# Nanobody mutants against a bacterial XRE family transcriptional regulator

Target: MHLQSGETLRALMKQRGFSMARMGRYAGVSQSFIHRLCTGEKRSCKPRTAEHIAEALDVPVSLLFVLKESPTRGRNVHGSSTRKGSAA

Starting nanobody, numbered sequentially along the chain: QVQLVESGGGLVQAGGSLRLSCAASGFTSDNYIMHWYRQAPGKEREWVAAIIILINSPHYADSVKGRFTISRDNAKNTVYLQMNSLKPEDTAVYYCNVKMQAPSGERYSYWGQGTQVTVSA

Computed backbone of the complex, before any changes:
Amino acid sequence: MHLQSGETLRALMKQRGFSMARMGRYAGVSQSFIHRLCTGEKRSCKPRTAEHIAEALDVPVSLLFVLKESPTRGRNVHGSSTRKGSAA
Amino acid sequence: QVQLVESGGGLVQAGGSLRLSCAASGFTSDNYIMHWYRQAPGKEREWVAAIIILINSPHYADSVKGRFTISRDNAKNTVYLQMNSLKPEDTAVYYCNVKMQAPSGERYSYWGQGTQVTVSA
Repeated sequence: MHLQSGETLRALMKQRGFSMARMGRYAGVSQSFIHRLCTGEKRSCKPRTAEHIAEALDVPVSLLFVLKESPTRGRNVHGSSTRKGSAA
Repeated sequence: QVQLVESGGGLVQAGGSLRLSCAASGFTSDNYIMHWYRQAPGKEREWVAAIIILINSPHYADSVKGRFTISRDNAKNTVYLQMNSLKPEDTAVYYCNVKMQAPSGERYSYWGQGTQVTVSA
């Protein structure tokens, strides 16, 4: 899942009274991970993490996140072997 | 008592435009999110767009980005959905929905009756 706007996430957290530490505990990730989502340094997370964040803020997941398959996700992530198991 | 009334639906040819309105009453705070959903015959209801009232922040589903614009009249409790470049697959009943959270943490969801949008080829 890809976060559409770190600014929107930060604004909703402020309005709902969620600190980064509290959101991290709720979503099962570090507060640093939440901070990077808010700043845009991190734009992806697991679908379950996205669901928990959206639930905490009482919004549809698709308001905050999109299911977007990046070209790098399709980089032959080792369907026959580990994702990087193609190394020579 | 929260009441939501949609209007502006109708029949339009592909490539045309419509503007939906959702008139809201009975609200006591700005701490809410106004959504548009739609439901086509034989399909599940899908989220289309939202505006976070407190920060005036619009958001869209991928299927409508660039074609639909959600906005609010700050002087009225009315939210609009401007729908441009309409396609037959946009045919659906469009519902407005408000979601709010009380200071107690209680969450509420209110729905309008819906307005039909039909886009002919």

All structures and binding outcomes here are computed predictions, with no lab measurement behind them.

## p.Ser57His, p.His59Arg, p.Gln101Ser

With p.Ser57His, p.His59Arg and p.Gln101Ser, the binder is expected to bind less tightly than the starting design, which remains the template for further mutations. In the template's CDR2, Ser57 grazes target Thr8, while His59 rests on target Thr8 and Leu63. Gln101 in CDR3 lies against target Arg16. The mutant has no reliable pose, so its contacts are unknown, but serine may be too short to reach Arg16.

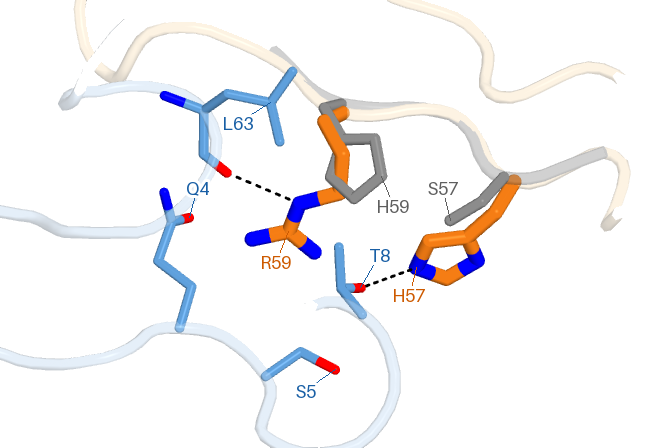
The p.His59Arg and p.Ser57His sites with target Gln4, Ser5, Thr8 and Leu63, showing old side chains in gray, new ones in orange and target residues in blue. In every panel, a dashed line is a polar contact in that particular model; the text goes by what most predictions agree on, which may be fewer bonds.

## p.Ala50Val, p.Ile52Tyr, p.Ser57Gln

Predicted binding under p.Ala50Val, p.Ile52Tyr and p.Ser57Gln is impaired, and the template stays. In CDR2, Ile52 sits against target Leu12, while Ala50 and Ser57 only brush target Leu63 and Thr8, respectively. All three replacements are larger and could crowd this surface, though the mutant's placement is too uncertain to tell.

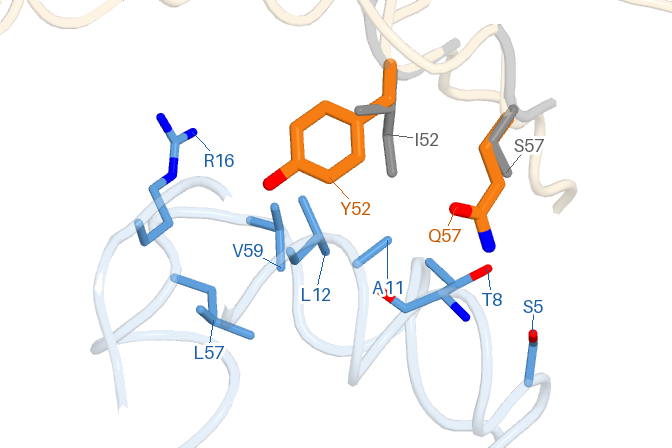
The p.Ile52Tyr and p.Ser57Gln sites near target Thr8, Ala11 and Leu12, with the mutant overlaid on the template's pose.

## p.Ser57Gly, p.His59Ile, p.Arg107Tyr

As a result of p.Ser57Gly, p.His59Ile and p.Arg107Tyr, predicted affinity decreases, and the mutant is dropped. The template's Arg107, in CDR3, hydrogen-bonds to the backbone of target Glu55 and Ala56 and lies against Asp58. Tyrosine lacks the positive charge that suits this acidic patch. With no dependable pose, that possible cost cannot be separated from the CDR2 changes beside target Thr8 and Leu63.

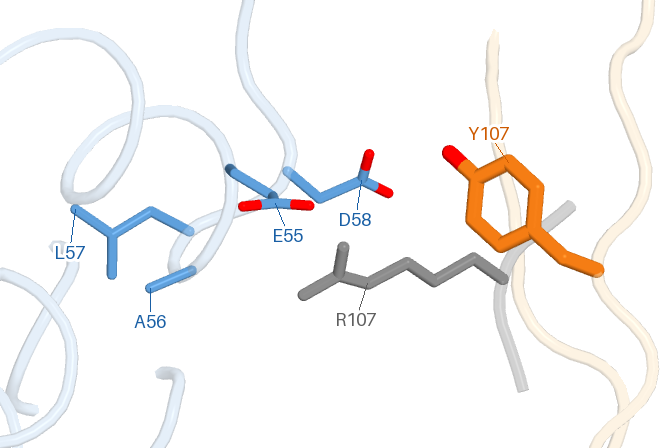
The p.Arg107Tyr site by target Glu55, Ala56 and Asp58, with the mutant overlaid on the template's pose.

## p.Ile33Tyr, p.Ile55Leu, p.Ser57Ile

Comparing p.Ile33Tyr, p.Ile55Leu and p.Ser57Ile with the template, the predicted binding advantage goes to the template, which is kept. Ile33 in CDR1 lightly touches target Arg16, Val59 and Leu63, and Ile55 in CDR2 leans on target Ala11. A tyrosine ring at 33 may be too bulky, but the mutant yields no trustworthy complex to check.

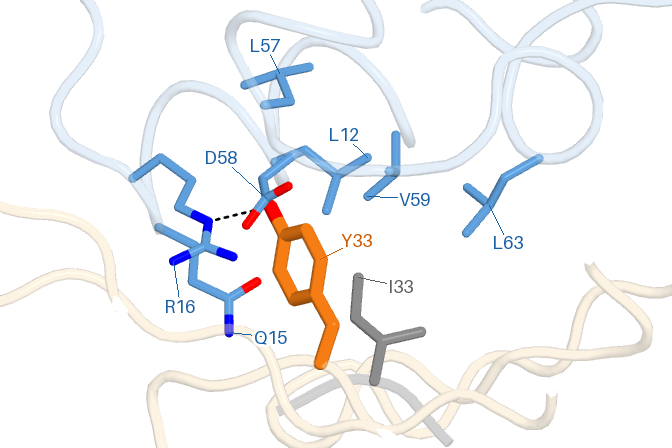
The p.Ile33Tyr site with target Leu12, Arg16, Val59 and Leu63.

## p.Ser29Tyr, p.His59Pro

Carrying p.Ser29Tyr and p.His59Pro, the binder is predicted to bind far more strongly than the template, and it becomes the new template. Position 29, in CDR1, has no lasting target contact as either residue. Pro59 keeps histidine's contact with target Leu63 and gives up Thr8. Elsewhere, binder Tyr32 gains a backbone hydrogen bond to target Gln15, and binder Ile33 settles against target Leu12 and Arg16. Proline's rigid, nonpolar ring plausibly suits a leucine neighbor, although neither mutation is tested alone.

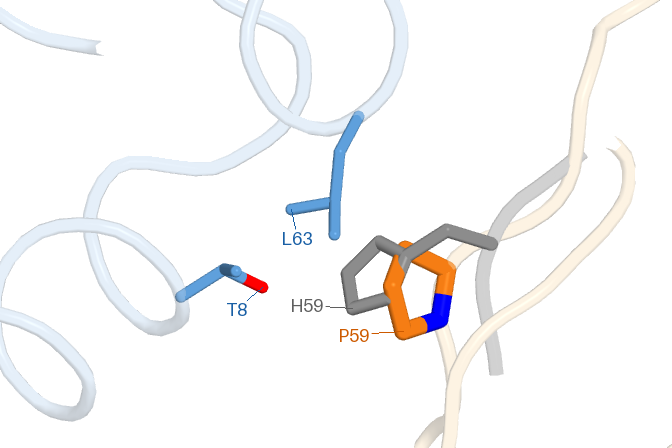
The p.His59Pro site with target Thr8 and Leu63.

## p.Ile52Trp, p.Arg107His

Introducing p.Ile52Trp and p.Arg107His strongly disfavors predicted binding, so the template is unchanged. No credible pose emerges. Tryptophan, like tyrosine earlier, may be too large for the space beside target Leu12. Histidine is shorter than arginine and mostly neutral, probably a poor substitute at the backbone of target Glu55 and Ala56 and beside Asp58.

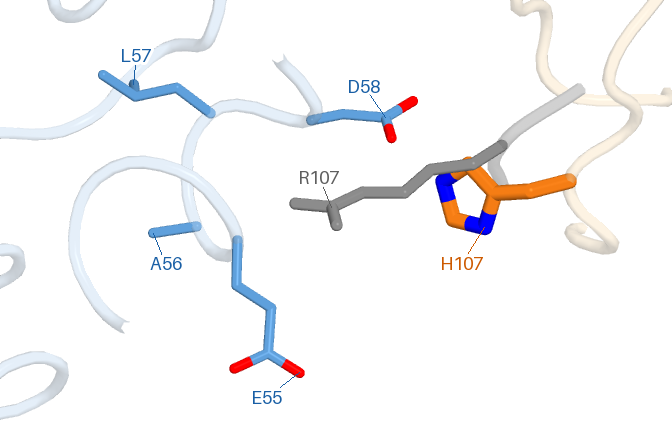
The p.Arg107His site by target Glu55, Ala56 and Asp58, with the mutant overlaid on the template's pose.

## p.Tyr32Trp, p.Lys99Gln, p.Met100Leu

With p.Tyr32Trp, p.Lys99Gln and p.Met100Leu, the binder is expected to bind more tightly, and all three are carried forward. Trp32 retains the backbone hydrogen bond to target Gln15. In CDR3, Lys99 only skims target Arg16 and Asp58, whereas Gln99 hydrogen-bonds to the Asp58 backbone, a plausible source of the gain. Leu100 loses methionine's faint contact with Arg16.

Binder framework residues Tyr37 and Asp62 gain contacts with target Pro60 and Val66, respectively. In exchange, binder Asn31 and Ile33 lose their hold on Arg16, while binder Arg107 loses its bond to target Glu55 and comes near the like-charged Arg16.

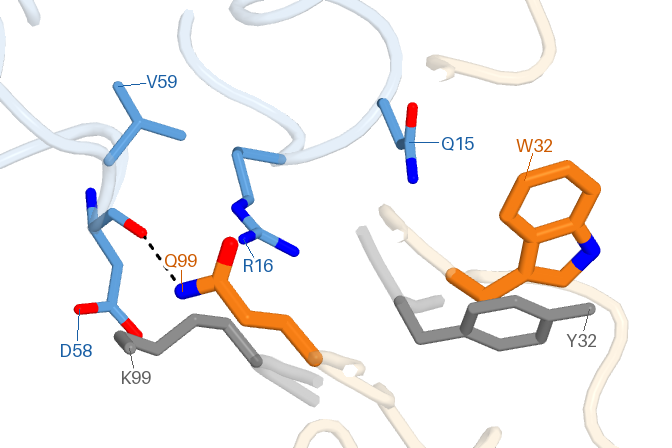
The p.Lys99Gln and p.Tyr32Trp sites with target Gln15, Arg16 and Asp58.

## p.Leu54Trp, p.Pro59Glu

Modelled binding under p.Leu54Trp and p.Pro59Glu is weakened, and neither is kept. In CDR2, Leu54 lies on target Ala11 and Lys14, whereas Trp54 lies on Leu12 and Gln15. Glu59 holds on to target Leu63 and adds a hydrogen bond to Thr8. However, binder Asn31 and Trp32 lose their hydrogen bonds to Gln15, perhaps because the large ring competes with CDR1 for that residue.

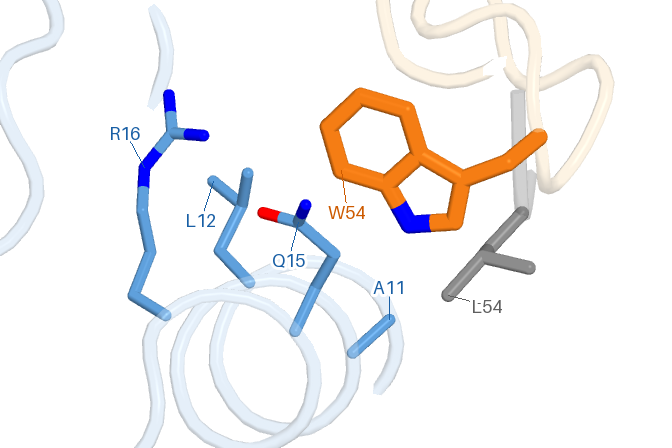
The p.Leu54Trp site by target Ala11, Leu12 and Gln15, with the template overlaid on the mutant's pose.

## p.Leu54Phe, p.Pro59Lys, p.Gln99Glu

As a result of p.Leu54Phe, p.Pro59Lys and p.Gln99Glu, computed affinity falls sharply, and the template stands. Phe54 also moves onto target Leu12 and Gln15, Lys59 hydrogen-bonds to target Thr8, and CDR1 again loses hydrogen bonds to Gln15. Glu99 replaces the bond to the target Asp58 backbone with a negative charge close to that aspartate. The likely repulsion may explain why this loss is so large.

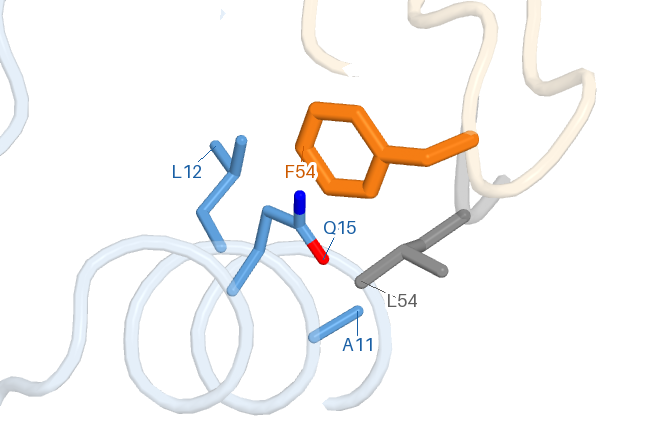
The p.Leu54Phe site by target Ala11, Leu12 and Gln15, with the template overlaid on the mutant's pose.

## p.Ile33Pro, p.Leu54Tyr, p.Ile55Val

Between the template and the mutant with p.Ile33Pro, p.Leu54Tyr and p.Ile55Val, predicted binding favors the template, which is retained. Ile33's packing on target Leu12 fades to a light touch, as does that of Leu54 on target Ala11 and Ile55 on target Thr8 and Ala11. The binder shifts and its Asn31 leaves target Gln15. New CDR3 hydrogen bonds to target Asp58 and Glu55 apparently do not make up for the looser fit.

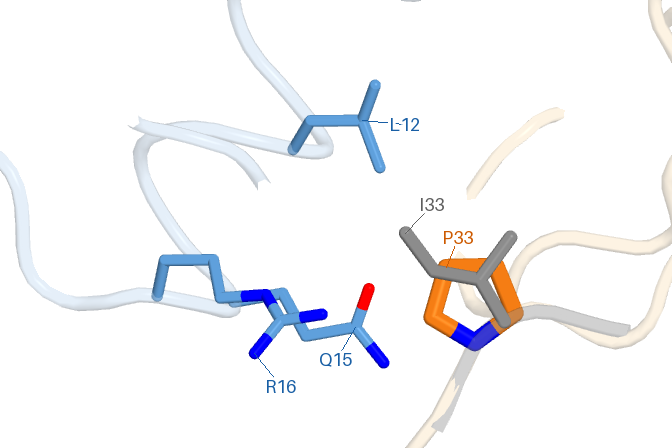
The p.Ile33Pro site by target Leu12, Gln15 and Arg16, with the template overlaid on the mutant's pose.

## p.Ile52Val, p.Leu54Asp, p.Ser57Lys

Bearing p.Ile52Val, p.Leu54Asp and p.Ser57Lys, the binder is predicted to bind more strongly and takes over as template. Val52 stays on target Leu12 but no longer reaches Leu63. Asp54 gives up leucine's contacts with target Ala11 and Lys14, and neither Ser57 nor Lys57 steadily engages the target. The contacts do not explain the gain, though they suggest that hydrophobic packing at 54 is dispensable.

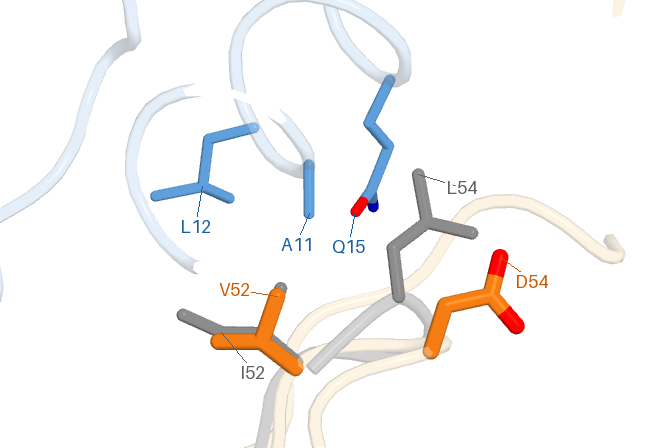
The p.Ile52Val and p.Leu54Asp sites by target Ala11, Leu12 and Gln15, with the template overlaid on the mutant's pose.

## p.Tyr108Pro, p.Ser109Asn

Placing p.Tyr108Pro and p.Ser109Asn in CDR3 heavily disfavors modelled binding, and both are discarded. Neither position has a stable target contact before or after, yet binder Asn31 loses its hydrogen bonds and packing with target Gln15. The effect is presumably indirect, perhaps because proline restricts the backbone and reshapes the loop.

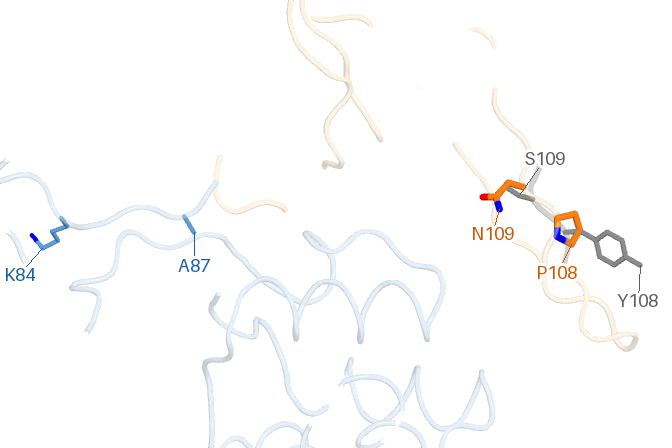
The p.Ser109Asn and p.Tyr108Pro sites with target Lys84 and Ala87.

## p.Val52Ile, p.Gln99Lys

With p.Val52Ile and p.Gln99Lys, both reversions, the binder is expected to bind much less tightly, so Val52 and Gln99 stay. Ile52 regains target Leu63, while Lys99 rests against target Asp58 without glutamine's backbone hydrogen bond. Binder Tyr37, Ile55 and Tyr60 lose their contacts with target Pro60, Glu7 and Gln4, respectively. Since Ile52 is also present in the Gln99-bearing earlier template, lysine is the likelier cause, despite a charge that complements Asp58.

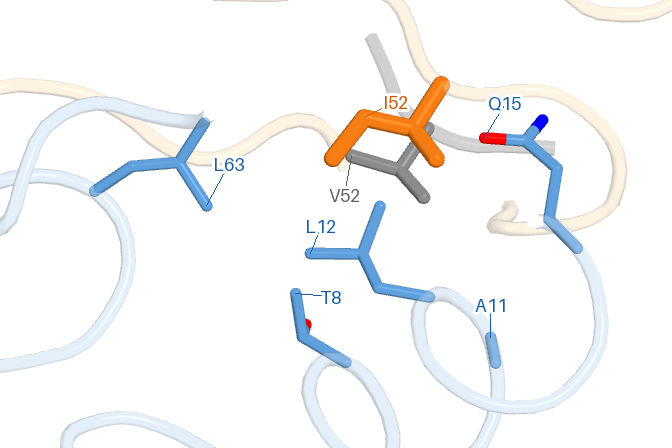
The p.Val52Ile site with target Thr8, Leu12 and Leu63.

## p.Ile33Ser, p.Gln101Leu, p.Tyr110Ile

Predicted binding under p.Ile33Ser, p.Gln101Leu and p.Tyr110Ile is severely impaired, leaving the template in place. The mutant cannot be positioned with confidence. Serine offers little nonpolar surface to replace Ile33 on target Leu12, and a leucine side chain cannot make Gln101's hydrogen bond to target Arg16. Tyr110, in CDR3, has no consistent target contact to lose.

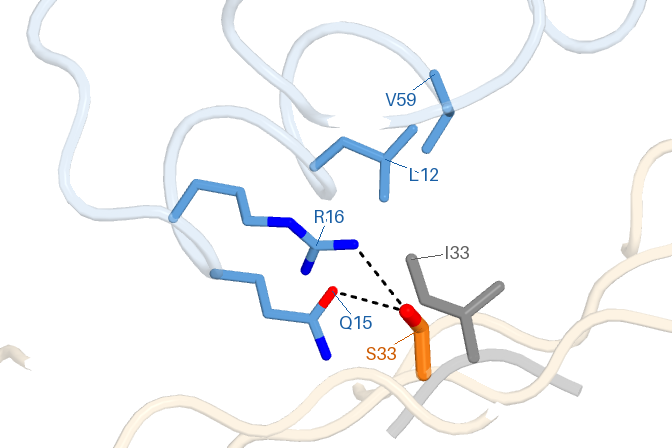
The p.Ile33Ser site with target Leu12, Gln15 and Arg16.

## p.Ile53Tyr, p.Gln99Asn

As a result of p.Ile53Tyr and p.Gln99Asn, predicted affinity drops steeply, and the pair is not adopted. Ile53 in CDR2 brushes target Ala11 and Gln15, and Tyr53 only Gln15. Asn99 hydrogen-bonds to target Arg16 and Asp58 in place of glutamine's bond to the Asp58 backbone. The pose moves, and hydrogen bonds from binder Asn31 to target Gln15 and binder Tyr60 to target Gln4 are lost. The shorter amide may reach its partners only by pulling the binder out of position.

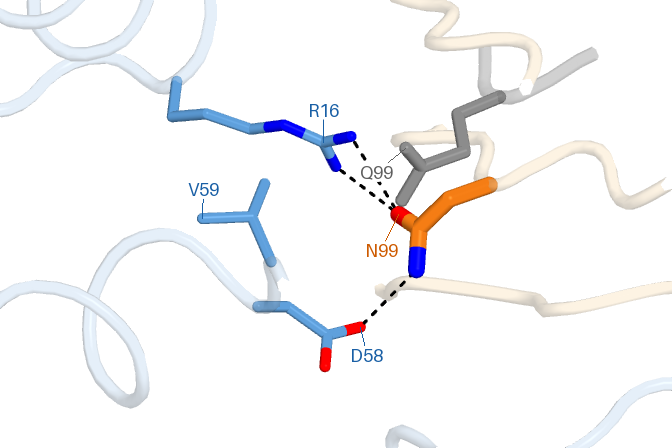
The p.Gln99Asn site with target Arg16, Asp58 and Val59.

## p.Ile53Leu, p.Pro59Ala, p.Arg107Lys

Weighing p.Ile53Leu, p.Pro59Ala and p.Arg107Lys against the template gives the template a large predicted binding advantage, and it is kept. Leu53 drifts off the target, while Ala59 preserves the contact with target Leu63. Lys107 still lies against target Arg16 but lacks arginine's salt bridge to Asp58, so charge alone seems insufficient. Binder Lys57 gains a salt bridge to target Glu7, but binder Asn31 and Trp32 lose their hydrogen bonds to target Gln15.

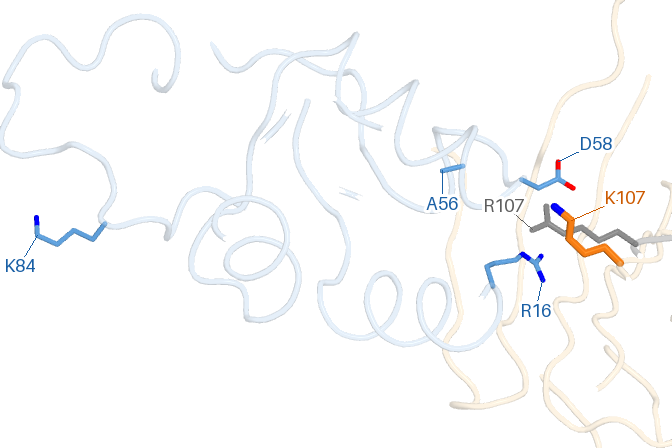
The p.Arg107Lys site with target Arg16, Ala56 and Asp58.

## p.Trp32Tyr, p.Lys57Ser

Reverted by p.Trp32Tyr and p.Lys57Ser, the binder is predicted to bind far more weakly, so the template keeps Trp32 and Lys57. Ser57 makes glancing contact with target Thr8, where lysine has no steady partner. Tyr32 loses the backbone hydrogen bond to target Gln15, and binder Asn31 loses a bond there too, although binder Ile53 gains one. Tyr32 makes that backbone bond in an earlier template, so any benefit of tryptophan probably depends on its surroundings.

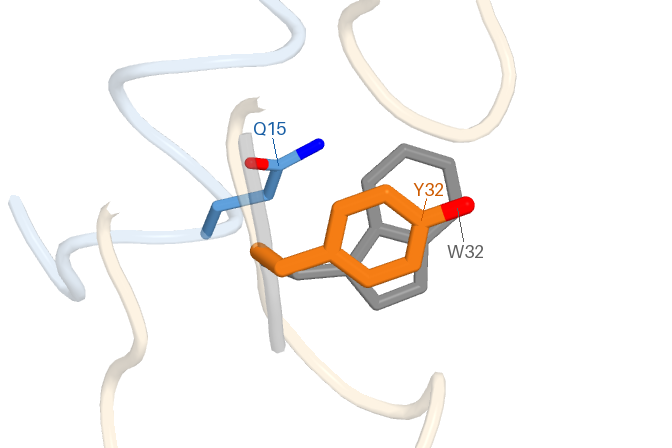
The p.Trp32Tyr site with target Gln15.

## p.Pro59His, p.Gln99Lys

Restoring two starting residues through p.Pro59His and p.Gln99Lys greatly disfavors predicted binding, and the template is unchanged. His59 contacts target Thr8 and Leu63 and hydrogen-bonds to the Leu63 backbone. Lys99 again lies on target Asp58 without the backbone bond. The binder slides, pairing its Lys57 with target Glu7 but breaking the hydrogen bonds of its Asn31 and Trp32 to target Gln15. The added local contacts appear to matter less than the original pose.

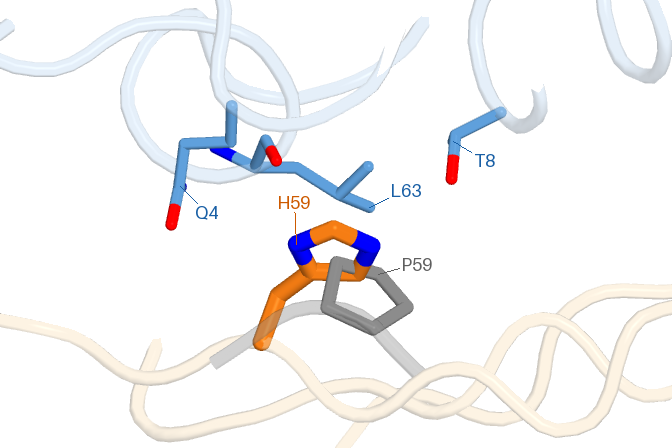
The p.Pro59His site with target Gln4, Thr8 and Leu63.

## p.Asn31His, p.Ala50Ile, p.Pro59Met

With p.Asn31His, p.Ala50Ile and p.Pro59Met, the binder is expected to bind far less tightly, and the mutant is set aside. The template's Asn31 hydrogen-bonds to both the side chain and backbone of target Gln15, a geometry that histidine may not reproduce. Ile50 and Met59 both add bulk near target Leu63. No convincing pose is available to distinguish these explanations.

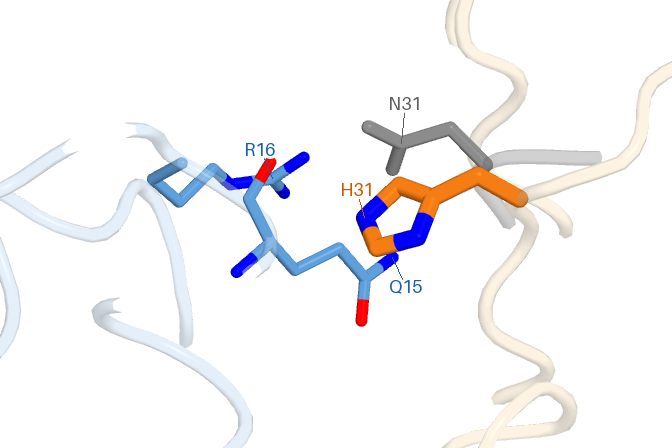
The p.Asn31His site by target Gln15 and Arg16, with the mutant overlaid on the template's pose.

## The resulting design

The best design overall carries p.Ser29Tyr, p.Tyr32Trp, p.Ile52Val, p.Leu54Asp, p.Ser57Lys, p.His59Pro, p.Lys99Gln and p.Met100Leu. It is predicted to bind far better than the starting nanobody, with a confidently modelled interface.

Final sequence: QVQLVESGGGLVQAGGSLRLSCAASGFTYDNWIMHWYRQAPGKEREWVAAIVIDINKPPYADSVKGRFTISRDNAKNTVYLQMNSLKPEDTAVYYCNVQLQAPSGERYSYWGQGTQVTVSA

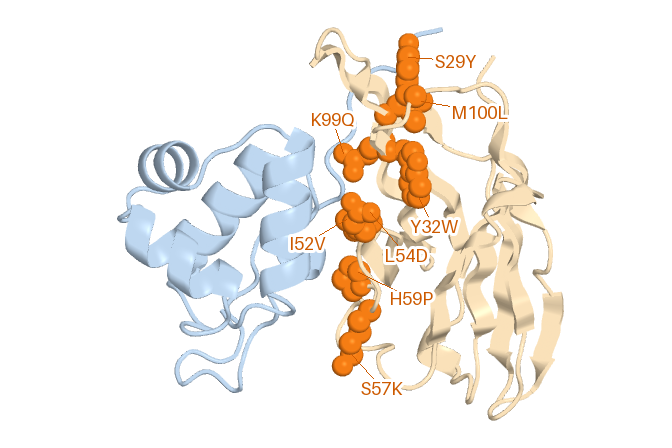
The whole final complex, with the target in pale blue, the binder in pale orange and side chains that differ from the start as orange spheres.

## What this target wants from a binder

The predictions favor a CDR1 anchored on target Gln15, through a small amide at binder position 31 and the backbone of Trp32. Loss of these hydrogen bonds is the most recurrent feature of mutants with weaker predicted binding, even when they add contacts elsewhere.

The target's nonpolar surface appears to suit compact hydrophobic residues: binder Ile33 and Val52 on Leu12, Ile55 across Glu7, Thr8 and Ala11, and Pro59 on Leu63. The framework extends the interface, with binder Tyr37 and Trp47 on target Pro60, Trp47 also on target Ser62 and Leu63, binder Asp62 on target Val66, and binder Tyr60 and Lys65 hydrogen-bonding to target Gln4.

Around target Arg16 and Asp58, the predictions favor polar CDR3 side chains of suitable reach: Gln99 for the Asp58 backbone, Gln101 for Arg16, and Arg107 for a salt bridge to Asp58.

The predictions argue against aromatic rings at binder positions 33, 52 and 54, extra bulk at 50, a charged or shorter residue at 99, replacing Pro59 or Arg107, and proline at 108. Every mutant combines several mutations, so these single-position preferences remain inferences.